Scientist: The target is a bacterial DUF4411 family protein: MNIYVFDSSAFMHLFDYYYESRFPTLWKKFYQYVESGQVVSVREVRNEIEGHHNKERRINQWVKQNTELFTTPTLEEMLFIQEIFKVEHFQVIISRKNLLSGKPVADPFVIAKAIIIKGTVVTNEANKPHGAKIPNICEQFGIKCMDLEKFMEVEDWRF

The starting binder is a nanobody, numbered sequentially along its chain: QVQLVESGGGLVQAGGSLRLSCVVSGSTIEDDIGGWYRQAPGKQRELVAAIDDDGRTKYVDSVKGRFTISKDNAKKTVYLQMNSLKPEDTADYFCNLFITSGGYQNVWGQGTQVTVSS

Predicted structure:
Amino acid sequence: MNIYVFDSSAFMHLFDYYYESRFPTLWKKFYQYVESGQVVSVREVRNEIEGHHNKERRINQWVKQNTELFTTPTLEEMLFIQEIFKVEHFQVIISRKNLLSGKPVADPFVIAKAIIIKGTVVTNEANKPHGAKIPNICEQFGIKCMDLEKFMEVEDWRF
Amino acid sequence: QVQLVESGGGLVQAGGSLRLSCVVSGSTIEDDIGGWYRQAPGKQRELVAAIDDDGRTKYVDSVKGRFTISKDNAKKTVYLQMNSLKPEDTADYFCNLFITSGGYQNVWGQGTQVTVSS
Repeated sequence: MNIYVFDSSAFMHLFDYYYESRFPTLWKKFYQYVESGQVVSVREVRNEIEGHHNKERRINQWVKQNTELFTTPTLEEMLFIQEIFKVEHFQVIISRKNLLSGKPVADPFVIAKAIIIKGTVVTNEANKPHGAKIPNICEQFGIKCMDLEKFMEVEDWRF
Repeated sequence: QVQLVESGGGLVQAGGSLRLSCVVSGSTIEDDIGGWYRQAPGKQRELVAAIDDDGRTKYVDSVKGRFTISKDNAKKTVYLQMNSLKPEDTADYFCNLFITSGGYQNVWGQGTQVTVSS
């Protein structure tokens, strides 16, 4: 059974692009994957999603109703986050983002959960040269990372 | 400026005990992850023990049941109690503080030597 750790961008793409009434088969599969523990996430992703001013969005209501999906970090996850921050390039860029936003960005937490549970990161962030986005960090640490479209292909989702 | 000063190392016979102390200045420690690492000659530095803000701990398998990490937030001190010491525990021991406020930063002490004779 494959386990996938979704970041904010993956959730937002899913909820923004796919109306439940238009894609009933997709949403039935998604809810099954959540219930079975094949789709998981972290508290910091929920915090990013809930930080949007538009609290009436379907995704904002859904994350509030599914708080158990968005777990707090274990000590093992925090120790891996510490390893990410030993890479100077990532430390500088991510720490600046944390300082400017006044709270931790979700990226290191998503990646740490994925490595600890031997899962795959699902994100729609781009892998750009010299970047410190999720795909860049995953590449550095050899962690499986894919976008939402690739996730659906791998899991043979048809709708 | 955050500084870490280790003490308590030395020479001890196998089966003996030592208590390492790491005194932190320039910061509080209650919200941070404290750790002890060690580096034997010719080896990479490895985690020995860690303790977080909730008191959860982790140990490398080779020291489980023999070593105990703790911290005293009021004294700004991280401790490593080392019992039933083995020659394989011979290494330089380094204190680490992972500061989680203000941008996530690793701070290291200068180290204290532990030598365990057979």

Where do they meet?

Colleague: On a largely helical face of the target. Its L75, M78 and L79 meet CDR1 and CDR2, while I81, Q82, F85 and F109 meet CDR3. All structures and binding effects here are model predictions, not experimental findings. Each mutant is compared with the working design, the best so far.

Scientist: What does D52T+F98Y+Y104F do? In CDR2, D52 grazes target L75. In CDR3, F98 packs against target I81, Q82 and F85, while Y104 lies against F85 and F109 and makes a backbone hydrogen bond with Q91.

Colleague: It is predicted to be very damaging, with no reliable pose. A hydroxyl at binder 98 may suit its greasy surroundings poorly, but the three effects can't be separated.

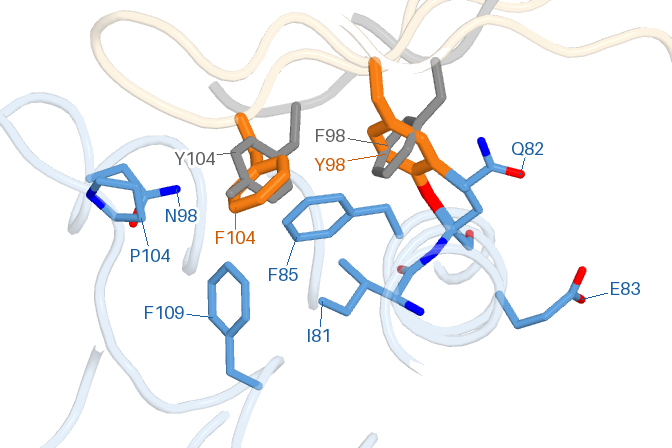
Binder Y104F and F98Y near target I81, Q82, F85 and F109, with old side chains gray, new ones orange and target residues blue. Only one of the repeated predictions is pictured each time, with dashes for its possible hydrogen bonds; the text follows the consensus of the predictions, so the two can differ.

Scientist: And I33L+Y104F? CDR1's I33 rests on target M78.

Colleague: This pair is computed to be favorable and becomes the working design. L33 reaches target M78 and L79, though binder A50 loses L79. F104 gives up the Q91 bond but nestles among target I81, F85, I94, N98, P108 and F109. Shedding the hydroxyl plausibly lets the ring settle into this mostly hydrophobic pocket, although L33 may share the credit.

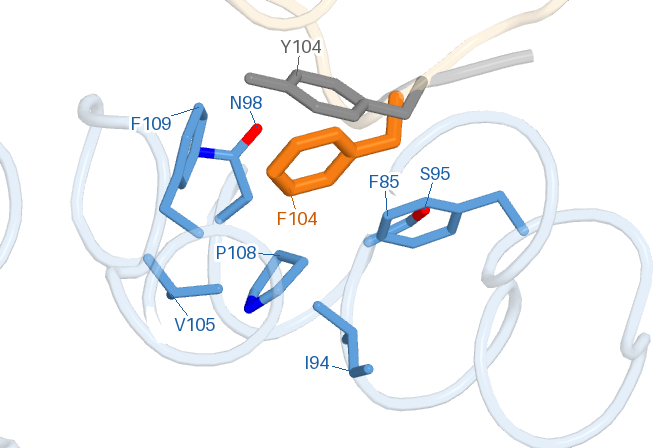
Y104F beside target F85, I94, N98, P108 and F109.

Scientist: What about L33H+F98L+G102S? L33 and F98 both touch target M78, and CDR3's G102 skims target N98 and L99.

Colleague: The prediction is strongly unfavorable, and no dependable complex emerges. Polar histidine and a smaller side chain at 98 could both weaken the hydrophobic packing.

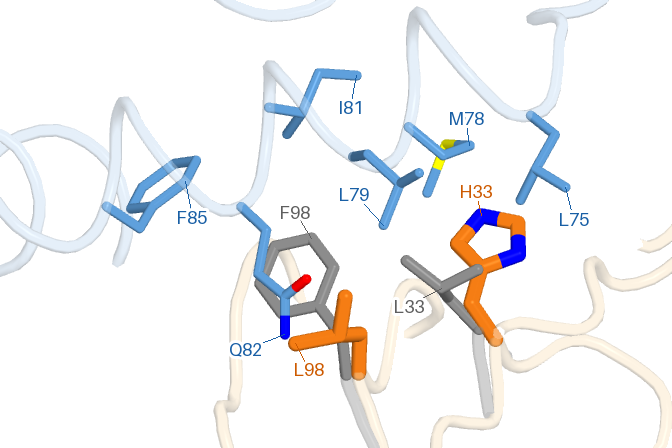
L33H and F98L, laid onto the earlier design's pose, near target M78, L79 and F85.

Scientist: Take T100S+G102P+G103N+F104L, all in CDR3. The first three positions touch lightly around target N98, and F104 fills its pocket.

Colleague: That is predicted to be highly damaging. The first three still make only glancing contacts, and L104 packs against target F85 alone. Leucine is probably too small to span the pocket.

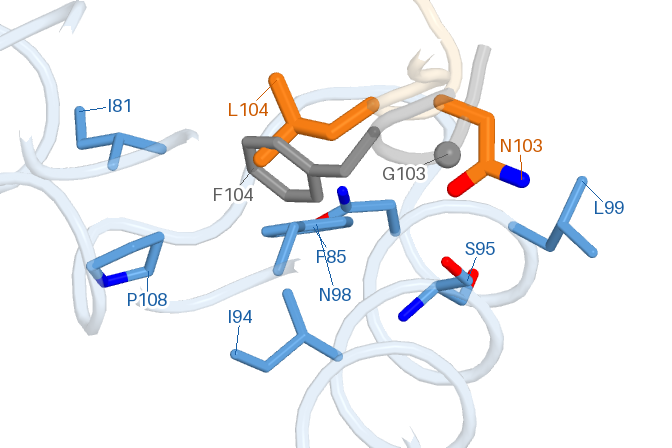
F104L and G103N near target F85, I94, N98 and L99.

Scientist: How does L33F+S101M fare? L33 sits on target M78 and L79, and CDR3's S101 brushes target N98.

Colleague: It is computed to be very unfavorable, leaving the pose uncertain. A ring may crowd the space leucine fits, though methionine could also be responsible.

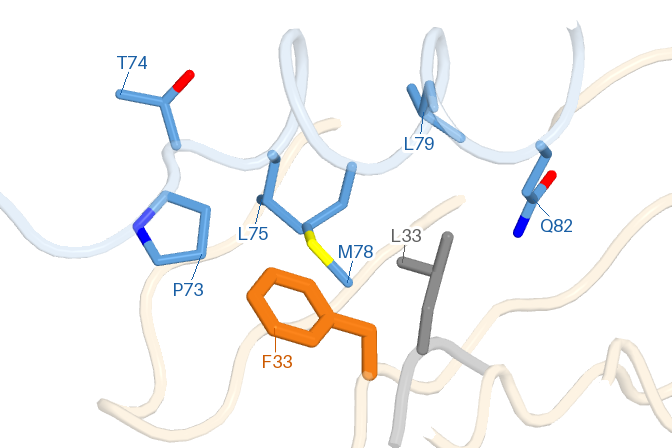
L33F beside target L75, M78 and L79.

Scientist: Consider D32N+D54Y+N106D. D32 in CDR1 and D54 in CDR2 have no steady partners, while CDR3's N106 packs against and hydrogen-bonds to target Q82.

Colleague: These are predicted to be advantageous, and all three enter the working design. D106 keeps both Q82 interactions, N32 grazes target M78, and Y54 grazes R43 and T72. Binder D31 gains a salt bridge to target R43, L33 gains L75, and T100 gains M78 as F98 loses it. Removing two unpartnered acids may help, and aspartate may accept Q82's hydrogen bond more strongly.

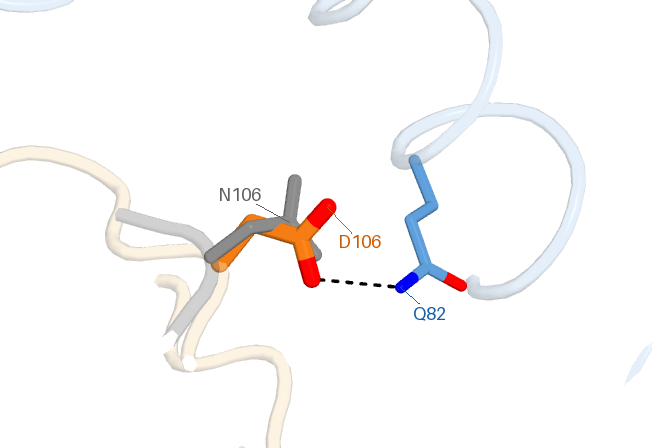
N106D beside target Q82.

Scientist: What of D52A+T100S+S101V? T100 now packs against target M78 and F109, while D52 skims target L75 and S101 skims P104.

Colleague: The combination is computed to be unfavorable. A52 and binder R56 gain packing on target L75, but L33 loses it, and the R43 salt bridge goes. V101 has no steady partner and S100 makes only light contacts, suggesting threonine's methyl group is useful.

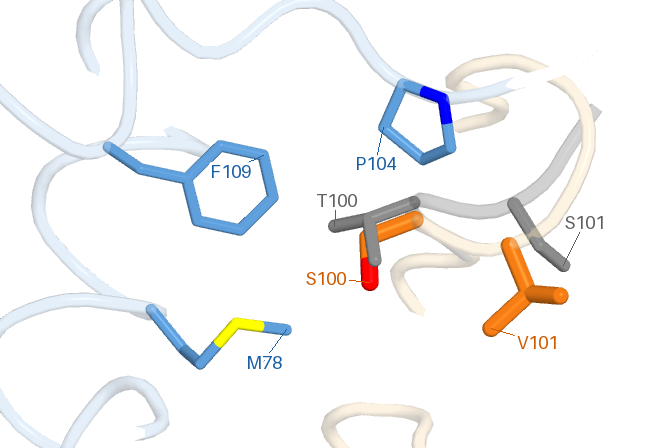
T100S and S101V near target M78, P104 and F109.

Scientist: And F98L+G103A? F98 covers target I81, Q82 and F85, and G103 just reaches target N98.

Colleague: It is predicted to be damaging. A103 packs against target L99, and binder G102 gains a backbone hydrogen bond to N98. However, L98 contacts M78 and Q82, giving up I81 and F85, and F104 loses I81 too. The aromatic ring's reach is probably missed.

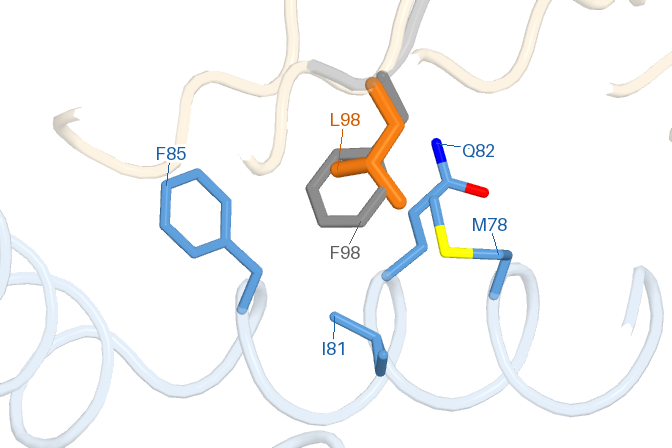
F98L among target M78, I81, Q82 and F85.

Scientist: What happens with T57I+K58R+N96T+D106H? In CDR2, T57 brushes target L75 and K58 packs against it. CDR3's N96 and D106 both hydrogen-bond to target Q82.

Colleague: The result is computed to be sharply unfavorable. I57 still only brushes L75, and R58 adds target L79. T96 loses steady contact, and H106 packs against Q82 without bonding. Losing both hydrogen bonds is the likeliest cost.

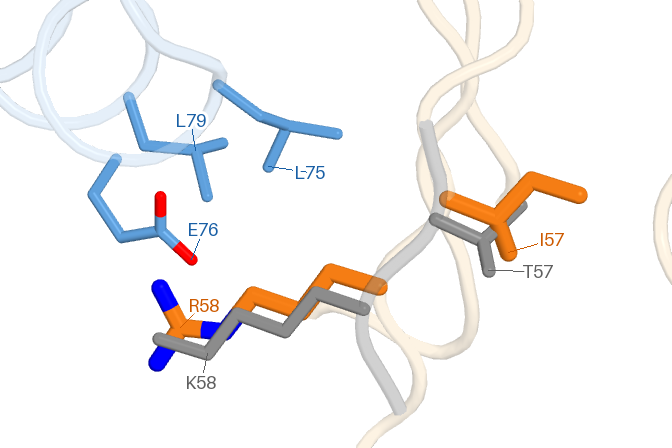
K58R and T57I near target L75, E76 and L79.

Scientist: How about D31E+R56Y+N96D+G102P? D31 pairs with target R43, CDR2's R56 bonds to the target's P73 backbone, N96 bonds to Q82, and G102 has no steady contact.

Colleague: This set is predicted to be advantageous and joins the working design. E31 keeps the salt bridge, though near target E44's like charge, and D96 keeps the Q82 bond. Y56 trades the P73 bond for packing on target L75, and P102 makes a backbone hydrogen bond with N98. Binder D52 also packs on L75, and K58 forms a salt bridge with E76, while L33 and A50 lose L75 and F104 loses I81. Proline may steady the loop and tyrosine shield L75, but neither effect is isolated.

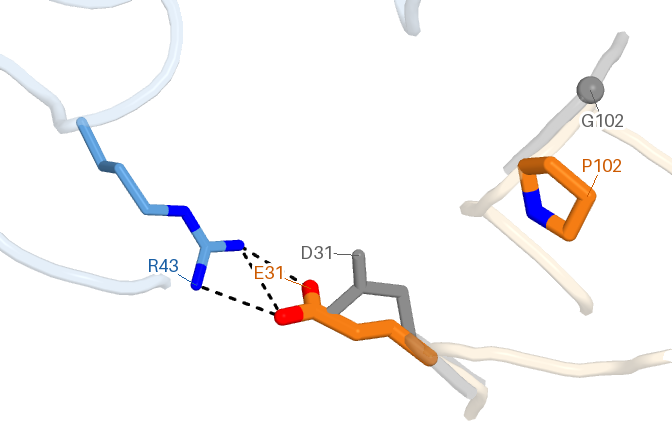
D31E and G102P, with target R43 drawn.

Scientist: What about L33P+Y54H+F104Y? L33 lies on target M78 and L79, and Y54 skims R43, T72 and P73. F104 occupies its pocket, now with a backbone bond to target N98.

Colleague: It is computed to be severely unfavorable, without a trustworthy pose. Proline could distort CDR1. Tyrosine at 104 allows a pose in the starting design, so it seems an incomplete explanation.

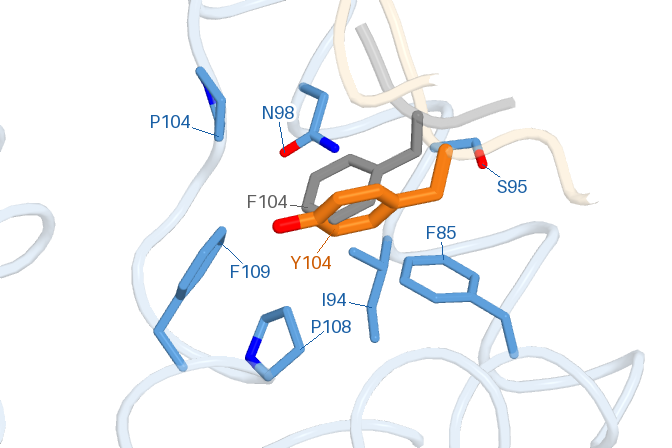
F104Y near target F85, I94, N98 and F109.

Scientist: And F104Y within N32D+Y54R+Y56R+F104Y? N32 grazes target M78, Y54 is near R43, and Y56 rests on L75.

Colleague: That mutant is predicted to be damaging. Y104 keeps much of the pocket and bonds to the target's V105 backbone, but loses P104, F109 and the N98 bond. D32 has no steady partner, and R56 regains the P73 bond. R54 puts positive charge beside target R43, and E31's salt bridge disappears, so repulsion may contribute.

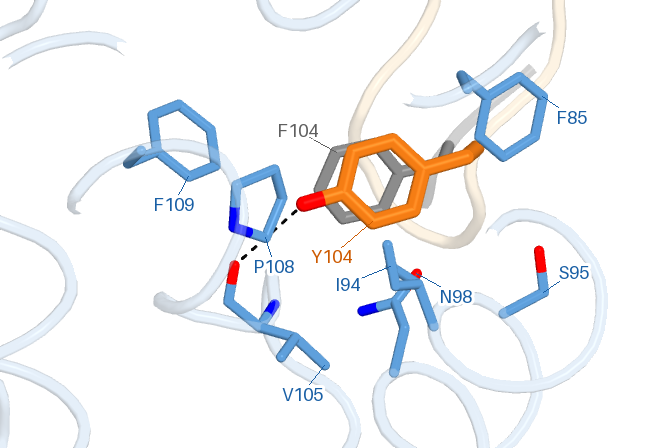
F104Y beside target F85, I94, V105 and P108.

Scientist: What does T57I+P102R+F104I do? T57 skims target L75, while P102 and the pocket-filling F104 both make backbone bonds with target N98.

Colleague: The computed effect is heavily unfavorable. I57 changes little, both N98 bonds vanish, and I104 packs only against target F85. As with leucine, a smaller aliphatic side chain seems to underfill the pocket.

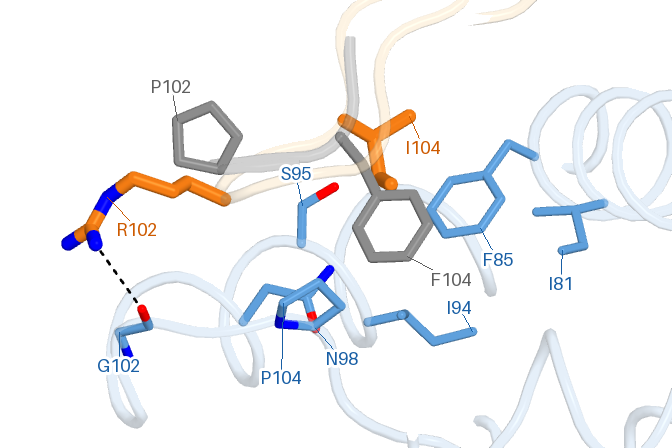
F104I and P102R near target F85, I94 and N98.

Scientist: Take G103F+D106S. G103 brushes target N98, and D106 bonds to Q82 while packing against Q82 and F85.

Colleague: It is predicted to be very damaging, despite F103 packing against target S95 and L99. S106 keeps the hydrogen bond but loses its packing. Binder Y54, S101 and F104 gain contacts, while E31 loses target R43 and K58 loses L75. The bulky ring may shift the binder, or serine may be too short.

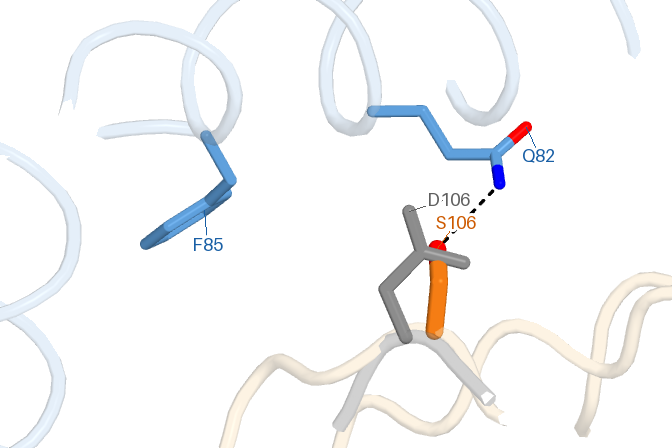
D106S beside target Q82 and F85.

Scientist: And E31D+F104W+D106R? Those positions hold target R43, the F85 pocket and Q82, respectively.

Colleague: This is computed to be strongly unfavorable, with no credible pose. Aspartate at 31 pairs with R43 in an earlier working design, so I suspect the others. Tryptophan may overfill the pocket, and arginine cannot accept a side-chain hydrogen bond from Q82.

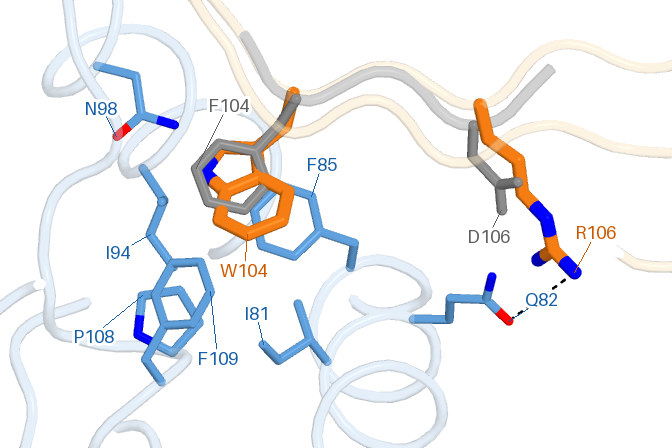
F104W and D106R near target Q82, F85, I94 and F109.

Scientist: What about D96L+D106M? Both aspartates hydrogen-bond to target Q82.

Colleague: The pair is predicted to be highly damaging, and the binder finds no settled placement. Hydrophobic replacements would probably leave Q82's amide enclosed without two of its partners.

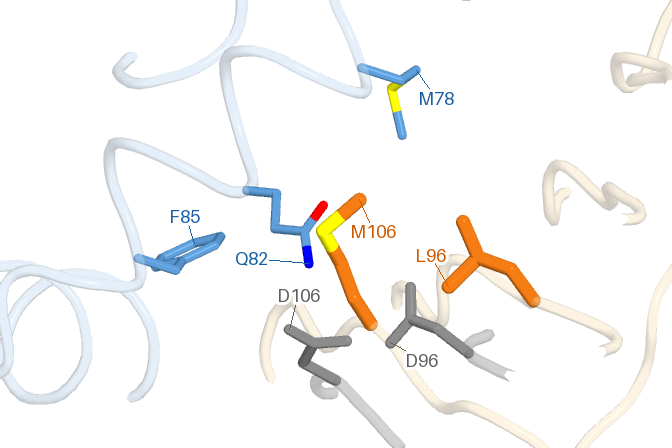
D106M and D96L near target M78, Q82 and F85.

Scientist: How does A50I+I51Q+F98R+D106N fare? CDR2's A50 and I51 skim target L75, while F98 and D106 both contact Q82 and F85.

Colleague: It is computed to be very unfavorable, and no pose is reliable. Asparagine at 106 bonds to Q82 in the starting design, so the likelier problems are charge on the hydrophobic patch at 98 or disturbed CDR2 packing.

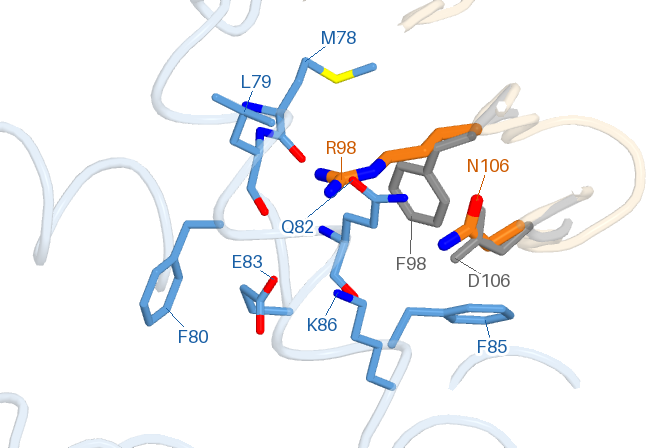
F98R and D106N, laid onto the earlier design's pose, near target Q82, E83 and F85.

Scientist: And F98I+T100R+F104V? Both rings lie against target F85, and T100 sits on M78 and F109.

Colleague: The predicted effect is severely damaging, with no convincing complex. Shrinking both rings and placing a charge between them plausibly dismantles the hydrophobic core of the interface.

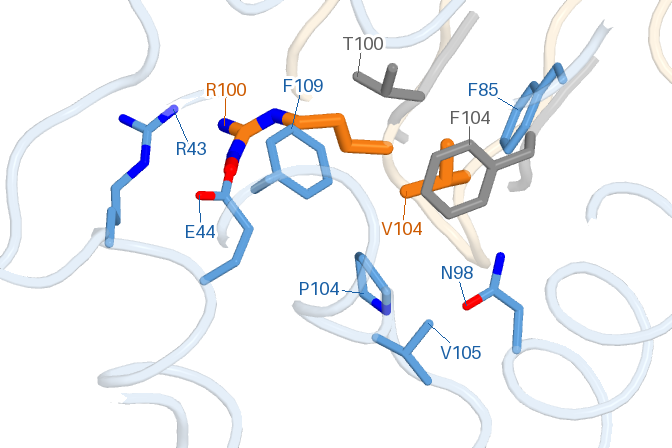
F104V and T100R near target R43, F85, P104 and F109.

Scientist: Which design is best overall?

Colleague: The working design carrying D31E+D32N+I33L+D54Y+R56Y+N96D+G102P+Y104F+N106D. It is predicted to be far more favorable than the start, with a confidently modelled interface: QVQLVESGGGLVQAGGSLRLSCVVSGSTIEENLGGWYRQAPGKQRELVAAIDDYGYTKYVDSVKGRFTISKDNAKKTVYLQMNSLKPEDTADYFCDLFITSPGFQDVWGQGTQVTVSS

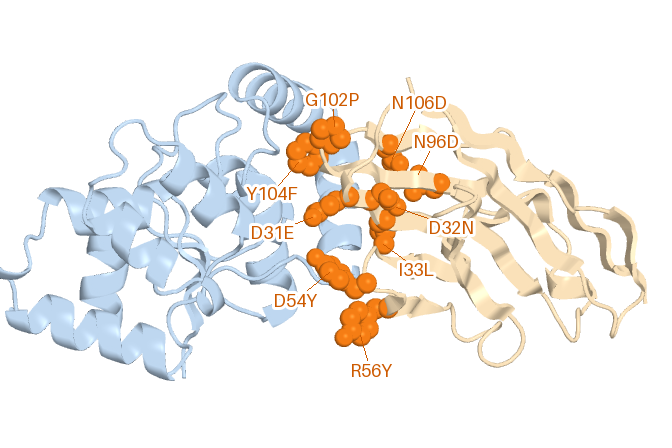
The final complex, target pale blue and binder pale orange, with side chains that differ from the start as orange spheres.

Scientist: So what does this target want from a binder?

Colleague: The predictions favor phenylalanine at binder 104, in the pocket of target F85, I94, P108 and F109, and at 98, over I81 and F85. They favor hydrogen-bond acceptors around target Q82, here D96 and D106, joined by framework Y37. Binder L33, T100, Y56 and framework L47 cover the hydrophobic stretch of target L75, M78 and L79. At the edges, binder E31 and K58 pair with target R43 and E76, and P102 makes a backbone bond with N98.

They disfavor mutants that replace either phenylalanine, put rings at 33, remove Q82's partners or bring positive charge beside target R43. Because the substitutions come in groups, these preferences for individual positions remain inferences.